# Antibody mutations against a Halotalea aldolase

The target is 2,4-dihydroxyhept-2-ene-1,7-dioic acid aldolase from Halotalea alkalilenta.

Target sequence (residues with no chain label): MPVSHALTSTTNPELVINKLKRHWAHKENLTLSEHTDGLLIQFSRGRCLLTTQGNTLVAQLDSDDEAAHGHLETVMKEHLERFSPRDETLVLEWRRG

Starting Fv (heavy chain HC and light chain LC, each numbered sequentially): VH: QVQLQQSGAELMKPGASVKISCKATGYNILDDELAWVKQRPGHGLEWIGEIDPQLGVINYNEKFKGKATFTADTSSNTAYMQLSSLTSEDSAVYYCARAGIKYYALDYWGQGTTLTVSS VL: DIQMTQTTSSLSASLGDRVTISCRASQDVEDYLNWYQQKPDGTVKLLIYYSSKLHSGVPSRFSGSGSGTDYSLTISNLEQEDIATYFCQQSDLYPFTFGGGTKLEIK

Backbone model:
Amino acid sequence: MPVSHALTSTTNPELVINKLKRHWAHKENLTLSEHTDGLLIQFSRGRCLLTTQGNTLVAQLDSDDEAAHGHLETVMKEHLERFSPRDETLVLEWRRG
Amino acid sequence: QVQLQQSGAELMKPGASVKISCKATGYNILDDELAWVKQRPGHGLEWIGEIDPQLGVINYNEKFKGKATFTADTSSNTAYMQLSSLTSEDSAVYYCARAGIKYYALDYWGQGTTLTVSS
Amino acid sequence: DIQMTQTTSSLSASLGDRVTISCRASQDVEDYLNWYQQKPDGTVKLLIYYSSKLHSGVPSRFSGSGSGTDYSLTISNLEQEDIATYFCQQSDLYPFTFGGGTKLEIK
């Protein structure tokens, strides 16, 4: 099962996570679960855990197959970068493993 | 070249259901989201919602929940919208359009499907 | 829902003119503002996305500008093929709402 992770520097990783949570609050076939310091996003063919470590947004993505994984990497990258804090441009880079 | 070909015009009676198809050529519908838009004279354009065909993730405009149902058939590269319990308010032109993931801009549109609901 | 307002519903101009079409959002849409052209035959094309980014294949005489709640589409050197209705759309918050449209005619 493919797995990727990303460590992204930002002054406000909690803001990024909260904006994504609100943006996806009404999507069907998607489950959002709050954790003490993060958000678990469950898709039908994968899952993404977002957590914070100081000024680092920590993302871990694991998927059921390679096709779903590539698409989920794109979905998560594009959405997290969309929610960059003011005056920042987040660049999320996935690494396999 | 990306194209979205919609099914033909429909004449329906109140209370019926209709299913509009949107066949993609020139790209794989698994790669992007697909949106549906309603256009009535005097009511402008209304975003009905969108589907990610690969993930099955759907976002409906609340106004259309229970009215519209989205599906996709990846083997035929075709998306569908079903409209249920038709009324005269459902008479409109309906478009499908490809939506990018980041900006949700509708970069390619189908030709439109005219639905007429008459009592 | 975010309301999108195009106060000018109809606009006449001459070939070669510079035309500006305005769009106002009921709240800040953070540059997530797209412009579409609908020809009289119903054909719809994307012109501008994210306030000012030109979609591939769109002539450079089209440009977009604005921020916050106030956005504009500018057509320089107006051509006959530009006869159409122009719609703005916000894609910041669901549901992604459209303006009422501005119909452009050539005198």
């Amino acid at each position: 099962m493919p797995v990727s992770h990303a460590l992204t520097s930002t002054t406000n990783p909690e803001l990024v996570i909260n904006k994504l949570k609100r943006h996806w609050a009404h999507k069907e076939n998607l489950t959002l679960s709050e954790h003490t310091d993060g958000l678990l996003i469950q898709f039908s063919r994968g899952r993404c855990l977002l957590t914070t470590q100081g000024n680092t947004l920590v993302a871990q993505l694991d998927s059921d197959d390679e096709a779903a994984h590539g698409h989920l990497e794109t979905v998560m990258k594009e959405h997290l970068e969309r929610f960059s804090p003011r005056d920042e441009t987040l660049v999320l880079e996935w690494r396999r493993g | 070249q990306v194209q979205l070909q919609q099914s033909g015009a429909e004449l329906m009676k109140p209370g019926a259901s209709v299913k509009i198809s949107c066949k993609a050529t020139g790209y794989n519908i698994l790669d992007d989201e697909l949106a549906w838009v309603k256009q009535r004279p005097g009511h402008g354009l209304e975003w009905i919602g969108e589907i990610d065909p690969q993930l099955g993730v759907i976002n409906y405009n609340e106004k259309f929940k229970g009215k519209a149902t989205f599906t996709a058939d990846t083997s035929s590269n075709t998306a569908y919208m079903q409209l249920s319990s038709l009324t005269s308010e459902d008479s409109a032109v309906y478009y499908c359009a490809r939506a990018g993931i980041k900006y949700y801009a509708l970069d390619y549109w189908g030709q439109g499907t005219t639905l007429t609901v008459s009592s | 829902d975010i309301q999108m307002t195009q106060t000018t519903s109809s606009l006449s101009a001459s070939l070669g003119d510079r035309v500006t079409i305005s769009c106002r959002a009921s709240q800040d849409v953070e540059d997530y503002l797209n412009w579409y052209q609908q020809k009289p035959d119903g054909t719809v094309k994307l012109l501008i996305y994210y306030s000012s980014k030109l979609h591939s294949g769109v002539p450079s005489r089209f440009s977009g500008s604005g921020s916050g709640t106030d956005y504009s589409l500018t057509i320089s050197n107006l051509e006959q093929e530009d006869i159409a209705t122009y719609f703005c759309q916000q894609s910041d918050l669901y549901p992604f709402t459209f303006g009422g449209g501005t119909k452009l005619e050539i005198k």

All structures and binding effects here were computed, and none was measured.

## Step 1: HC E50N, D52R, G56N and LC Y94L

In the starting design, the first reference, HC Glu50 formed a salt bridge with the target's Lys27, HC Asp52 hydrogen-bonded to His71, and the HC Gly56 backbone bonded to Asn29. LC Tyr94 touched His23 and bonded to Lys27.

Predicted affinity fell sharply, and no reliable complex emerged. Removing both hydrogen-bonding and ionic partners of Lys27 may have hurt, but the four mutations could not be separated.

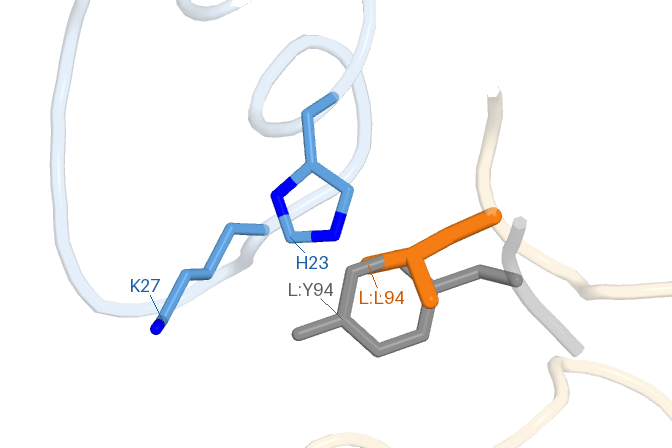
LC Y94L beside His23 and Lys27, with the old side chain gray, the new one orange and target residues blue. The close-ups each come from a single predicted structure, whose polar contacts are dashed; the text goes by what most predictions agree on, which may be fewer bonds.

## Step 2: HC D52R, Q54N, Y104T and LC F96Y

HC Asp52 and Gln54 both lay against His71. HC Tyr104 hydrogen-bonded to His23 and His79 and leaned on Arg82, while LC Phe96 grazed His23.

The modelled interface deteriorated badly, leaving the binding mode uncertain. Threonine probably could not span both histidines as tyrosine had, though D52R, shared with step 1, was also a suspect.

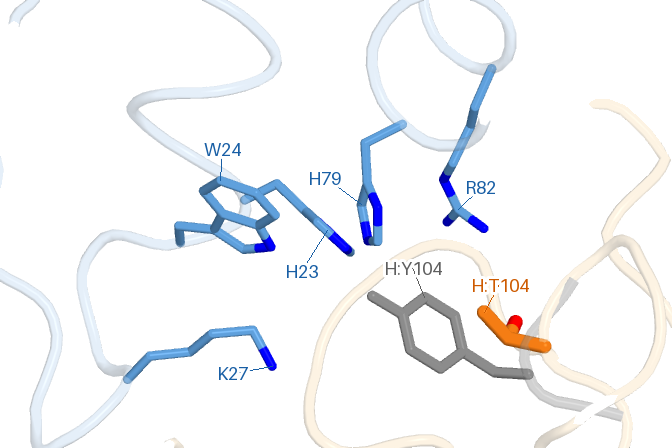
HC Y104T laid onto the earlier pose, near His23, His79 and Arg82.

## Step 3: HC I101F

HC Ile101, in CDR-H3, rested on Val75 and Glu78 of a target helix.

Predicted affinity rose, and this design became the reference. Phenylalanine kept those contacts, extended to His71, Thr74 and His79, and bonded to His79 through its backbone. Elsewhere, HC Leu30 and Lys102 gained backbone hydrogen bonds to His71 and Glu78, and HC Glu33 paired with Lys27. The broad ring likely covered helix surface that isoleucine had left exposed.

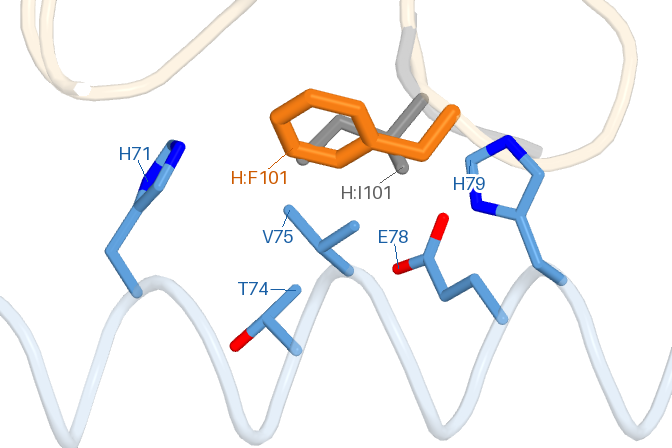
HC I101F with His71, Thr74, Val75, Glu78 and His79.

## Step 4: HC G100V

HC Gly100, next to the new phenylalanine, had no lasting contact with the target.

The result was a steep fall in predicted affinity. Valine made no steady contact either, but the bonds from HC Leu30 to His71, HC Glu33 to Lys27 and HC Gln54 to Ala67 disappeared. The loop may need glycine's small size or backbone freedom to sit properly.

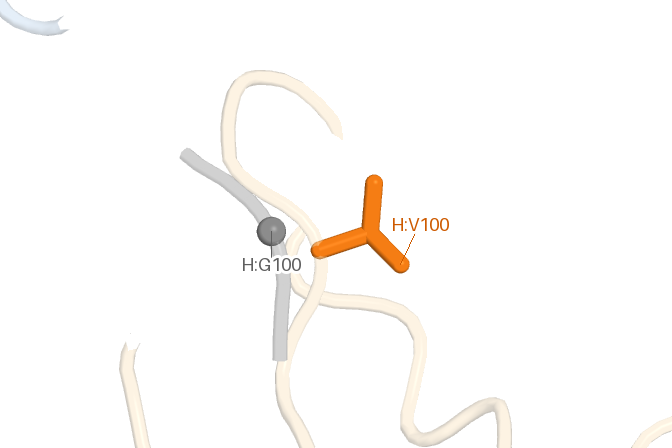
HC G100V, with no target residue near enough to draw.

## Step 5: HC V57E

HC Val57, in CDR-H2, nestled against the target's Lys27 and Leu30.

The modelled interface deteriorated severely, and the antibody could not be placed with confidence. Despite the nearby lysine, this site seemed to suit a compact nonpolar group. A carboxylate pressed against Leu30 would be costly to strip of water.

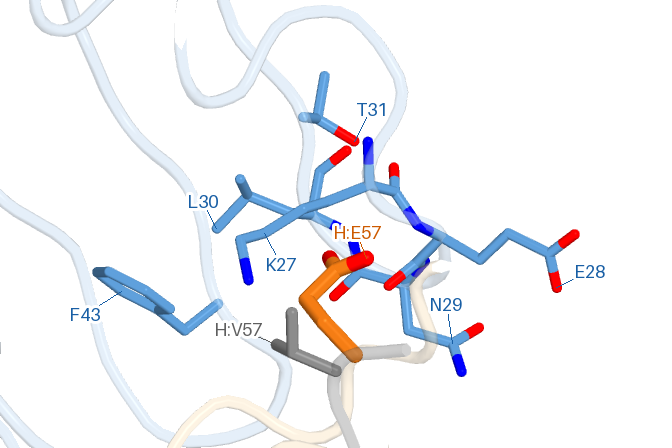
HC V57E laid onto the earlier pose, near the target's Lys27, Glu28, Leu30 and Phe43.

## Step 6: HC D31S

HC Asp31, in CDR-H1, only brushed His71.

Predicted affinity held about level, so the reference stayed. Serine made the same glancing contact, suggesting that the charge at this peripheral position mattered little.

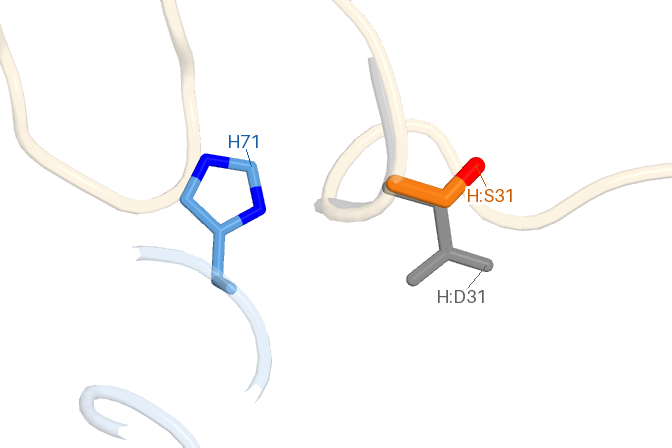
HC D31S beside His71.

## Step 7: HC L30F, D52P, F101V and LC Y94L

The HC Leu30 backbone and HC Asp52 both bonded to His71. HC Phe101 covered the helix from His71 to His79, and LC Tyr94 contacted His23 and Lys27.

Predicted affinity dropped heavily, with no trustworthy pose. Proline and leucine lack the polar groups they replaced, and valine offers far less surface than phenylalanine. Any of the four mutations could have contributed.

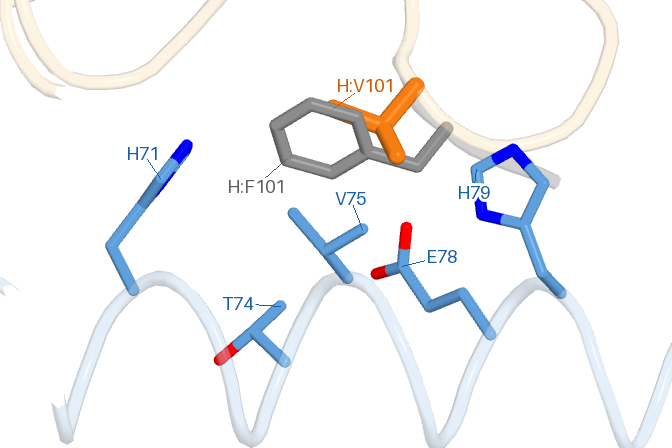
HC F101V with His71, Thr74, Val75, Glu78 and His79.

## Step 8: HC D52L

HC Asp52 sat against His71 and hydrogen-bonded to it.

This mutation alone made the modelled interface deteriorate drastically, and no dependable complex formed. Leucine is similar in shape but cannot hydrogen-bond through its side chain. Together with the arginine and proline variants, this pointed to a need for a short hydrogen-bond acceptor.

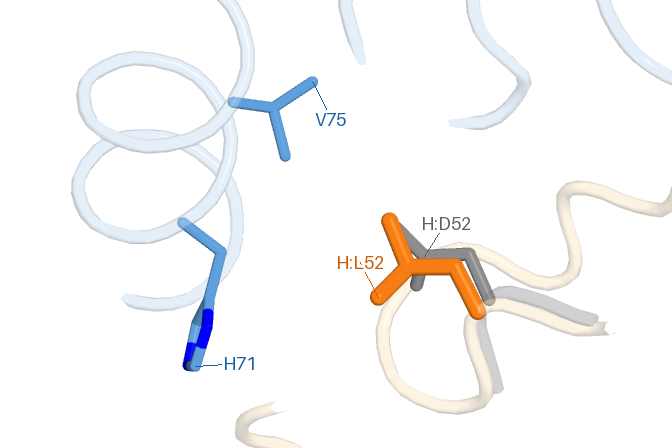
HC D52L near His71 and Val75.

## Step 9: HC D31N, I58H, F101M and Y103E

HC Asp31 and Tyr103 lightly touched His71 and Arg82, respectively. HC Ile58 shared a backbone hydrogen bond with Glu28, and HC Phe101 lay along the helix.

Predicted affinity fell a long way. HC Glu103 gained a backbone bond to Arg82, but HC Met101 no longer reached His71 or His79, and HC His58 merely skimmed Asn29. HC Val57 and Tyr60 also lost their hold on the target's Leu30 and Glu28. Loosening on both helix and loop plausibly outweighed the gain.

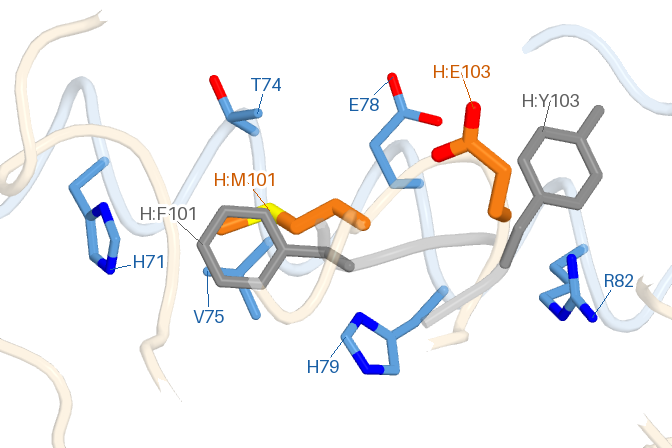
HC F101M and Y103E with His71, Val75, Glu78, His79 and Arg82.

## Step 10: HC F101Y

HC Phe101 contacted His71, Thr74, Val75, Glu78 and His79.

The modelled interface was of much the same quality, and phenylalanine was retained. Tyrosine hydrogen-bonded to His71 and still covered Val75 and His79, but gave up packing on Thr74 and Glu78. HC Lys102 gained a salt bridge to Glu81, while HC Asp52 stopped packing on His71. These trades apparently cancelled, leaving the ring as the likely useful feature.

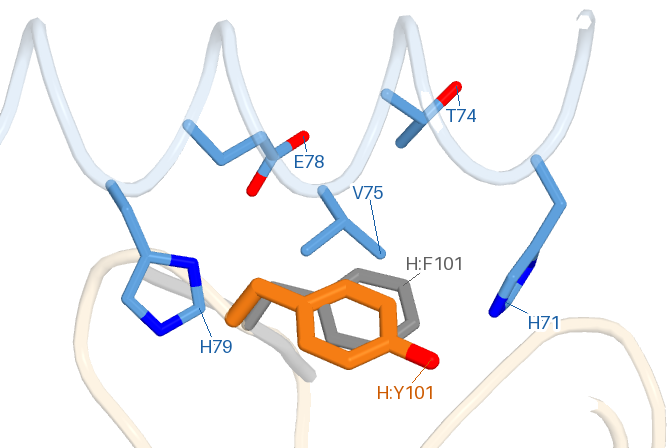
HC F101Y with His71, Thr74, Val75, Glu78 and His79.

## Step 11: HC V57I, I58N, N59R and F101V

HC Val57, Ile58 and Asn59 ran alongside the target loop containing Lys27, Glu28 and Leu30, while HC Phe101 held the helix.

Predicted affinity plunged, and the complex could not be modelled reliably. Arginine beside Lys27 may have been repelled, and valine removed the helpful ring, but neither effect was isolated.

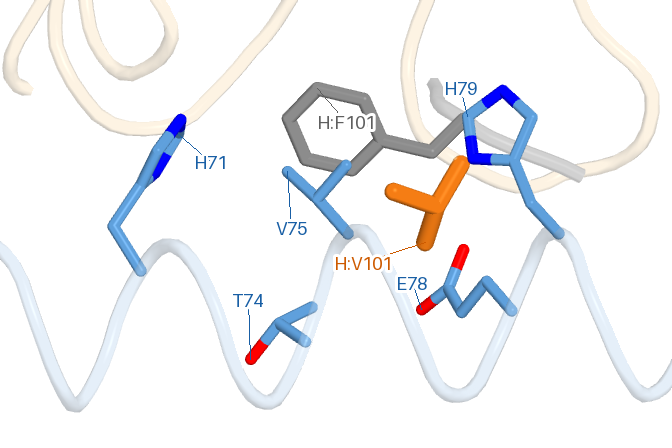
HC F101V laid onto the earlier pose, near His71, Val75, Glu78 and His79.

## Step 12: HC I58D

HC Ile58 met Glu28 through a hydrogen bond between their backbones.

A large deterioration of the modelled interface followed. That bond survived, but HC Phe101 lost its backbone bond to His79, and HC Gln54 switched from Ala67 to His71. The contacts did not fully explain the loss. Isoleucine may support the shape of CDR-H2 better than polar residues do, and aspartate may also have repelled Glu28.

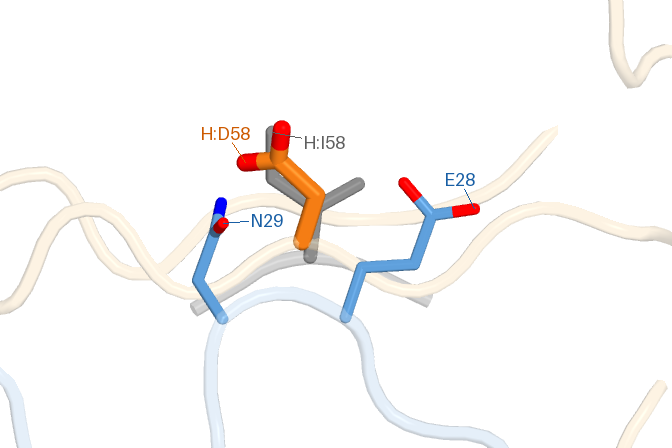
HC I58D beside Glu28 and Asn29.

## Step 13: HC L55I, F101E, Y104F and LC Y94N

HC Leu55 was tucked against Phe43, His71 and Leu72, and HC Phe101 covered the neighbouring helix surface. HC Tyr104 bonded to His23 and His79, and LC Tyr94 to Lys27.

Predicted affinity fell markedly, and no convincing pose remained. Placing glutamate near Glu78 and removing both tyrosine hydroxyls were plausible causes, though the blame could not be divided.

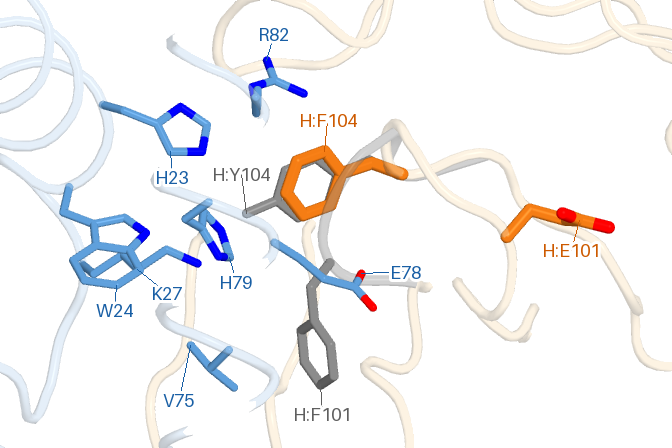
HC Y104F and F101E laid onto the earlier pose, near His23, Val75, Glu78, His79 and Arg82.

## Step 14: HC D31S, G56N and LC V29I, S91T

HC Asp31 grazed His71, and LC Val29 had no steady target contact. The backbones of HC Gly56 and LC Ser91 bonded to Asn29 and Arg82, respectively.

The modelled interface improved, and all four mutations entered the reference. Their contacts were unchanged, and the HC Glu33 salt bridge to Lys27 was actually lost, so the contacts did not account for the gain. D31S had been neutral alone, which hinted at some contribution from the others, perhaps through steadier loops.

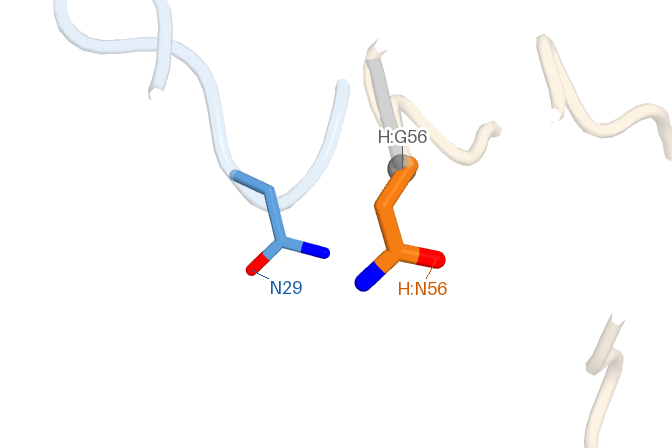
HC G56N beside Asn29.

## Step 15: LC E30D

LC Glu30, in CDR-L1, formed a salt bridge with Lys19.

There was no appreciable change in predicted affinity, and glutamate stayed. The shorter aspartate paired with Arg86 instead, apparently exchanging one ion pair for a comparable one.

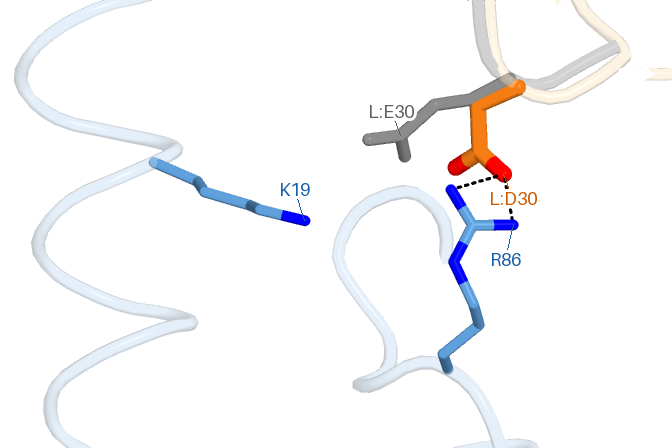
LC E30D with Lys19 and Arg86.

## Step 16: HC S31A, Q54F, V57D and LC Y32W

HC Ser31 brushed His71, while HC Gln54 lay against it and bonded to the Ala67 backbone. HC Val57 touched Lys27 and the target's Leu30. LC Tyr32 rested on Arg82 and bonded to its backbone.

The modelled interface deteriorated greatly, and the antibody shifted position. HC Asp57 paired with Lys27, HC Phe54 reached Thr74 and Val75, and LC Trp32 moved onto Lys19, His23 and Phe83. However, HC Glu50 lost Lys27, and HC Leu30 and Asp52 lost their bonds to His71. The new contacts seemingly could not replace those anchors.

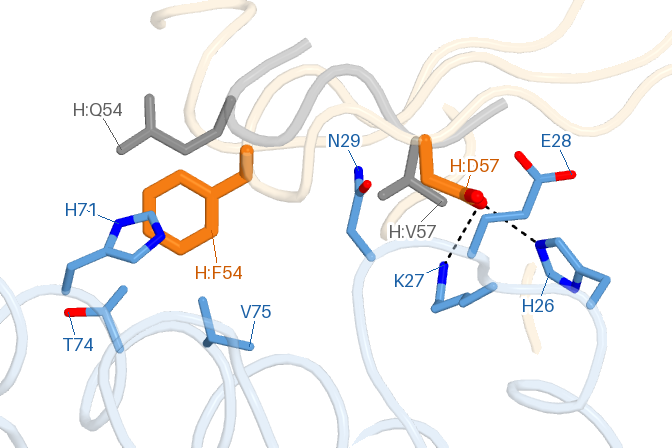
HC V57D and Q54F with the old binder laid onto the new pose, near His26, Lys27, His71, Thr74 and Val75.

## Step 17: HC Q54Y

HC Gln54 reached the Ala67 backbone and leaned on His71.

Predicted affinity was essentially unmoved, so the mutation was not kept. Tyrosine packed against Arg45, Ala68 and His71 and hydrogen-bonded to Arg45 and the Ala68 backbone. HC Glu33 regained Lys27, but HC Asp52 no longer packed on His71. The ring's bulk may have offset its added contacts.

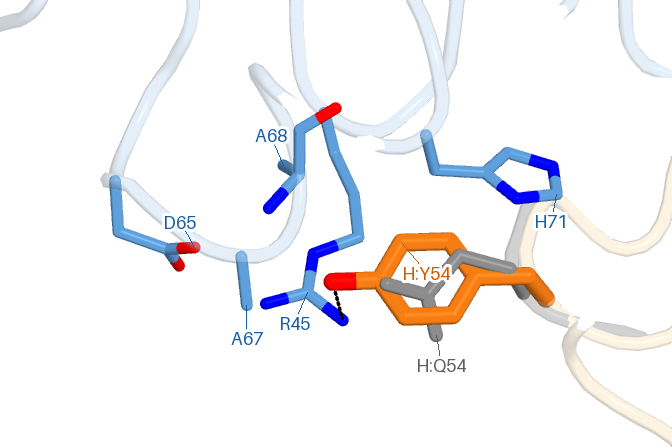
HC Q54Y with Arg45, Asp65, Ala67, Ala68 and His71.

## Step 18: HC Q54L

The starting point was again HC Gln54, contacting Ala67 and His71.

Predicted affinity rose, making this the reference. Leucine gave up the Ala67 hydrogen bond and settled against Arg45, Ala68 and His71, with HC Asp52 still in place. A medium nonpolar side chain probably filled this patch without disturbing its neighbours.

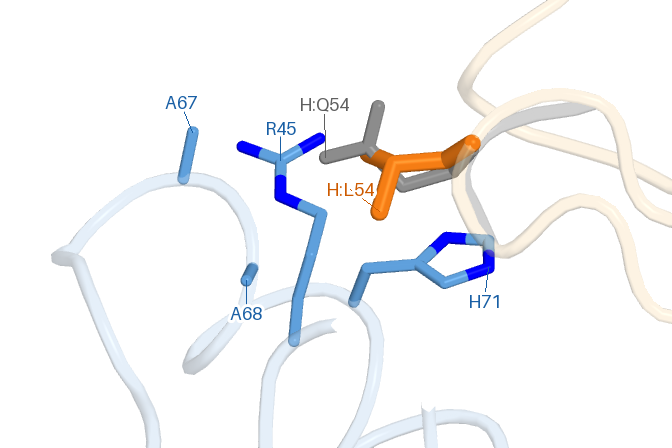
HC Q54L with Arg45, Ala67, Ala68 and His71.

## The best design and what the target wants

The step 18 design was the best, carrying HC D31S, Q54L, G56N and I101F with LC V29I and S91T. Its predicted affinity was far above that of the start, and its interface was modelled with confidence.

Final sequence: VH: QVQLQQSGAELMKPGASVKISCKATGYNILSDELAWVKQRPGHGLEWIGEIDPLLNVINYNEKFKGKATFTADTSSNTAYMQLSSLTSEDSAVYYCARAGFKYYALDYWGQGTTLTVSS VL: DIQMTQTTSSLSASLGDRVTISCRASQDIEDYLNWYQQKPDGTVKLLIYYSSKLHSGVPSRFSGSGSGTDYSLTISNLEQEDIATYFCQQTDLYPFTFGGGTKLEIK

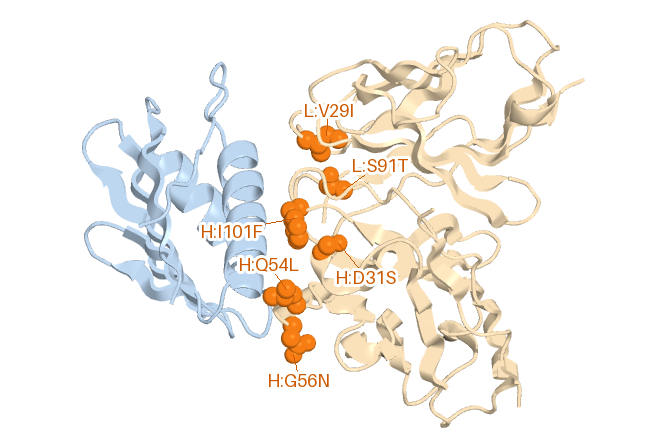
The final complex, with the target pale blue, the binder pale orange and side chains that differ from the start as orange spheres.

The predictions favored surrounding the target's His71, with an aromatic ring at HC 101 along the helix, leucine at HC 54 and a hydrogen-bonding aspartate at HC 52. At the Lys27 to Leu30 loop, they favored nonpolar HC Val57 and Ile58. HC Gly100 was best left alone, whereas HC 31 accepted serine and LC 30 either acid.

Other contacts persisted but were never tested singly. These included HC Leu55 against Phe43 and Leu72, HC Glu50 and LC Tyr94 on Lys27, HC Tyr104 between His23 and His79, and LC Tyr32, Thr91 and Asp92 around Arg82.

The models argued against acids at HC 57 or 58, a branched side chain at HC 100, and any of the tested replacements for HC Asp52.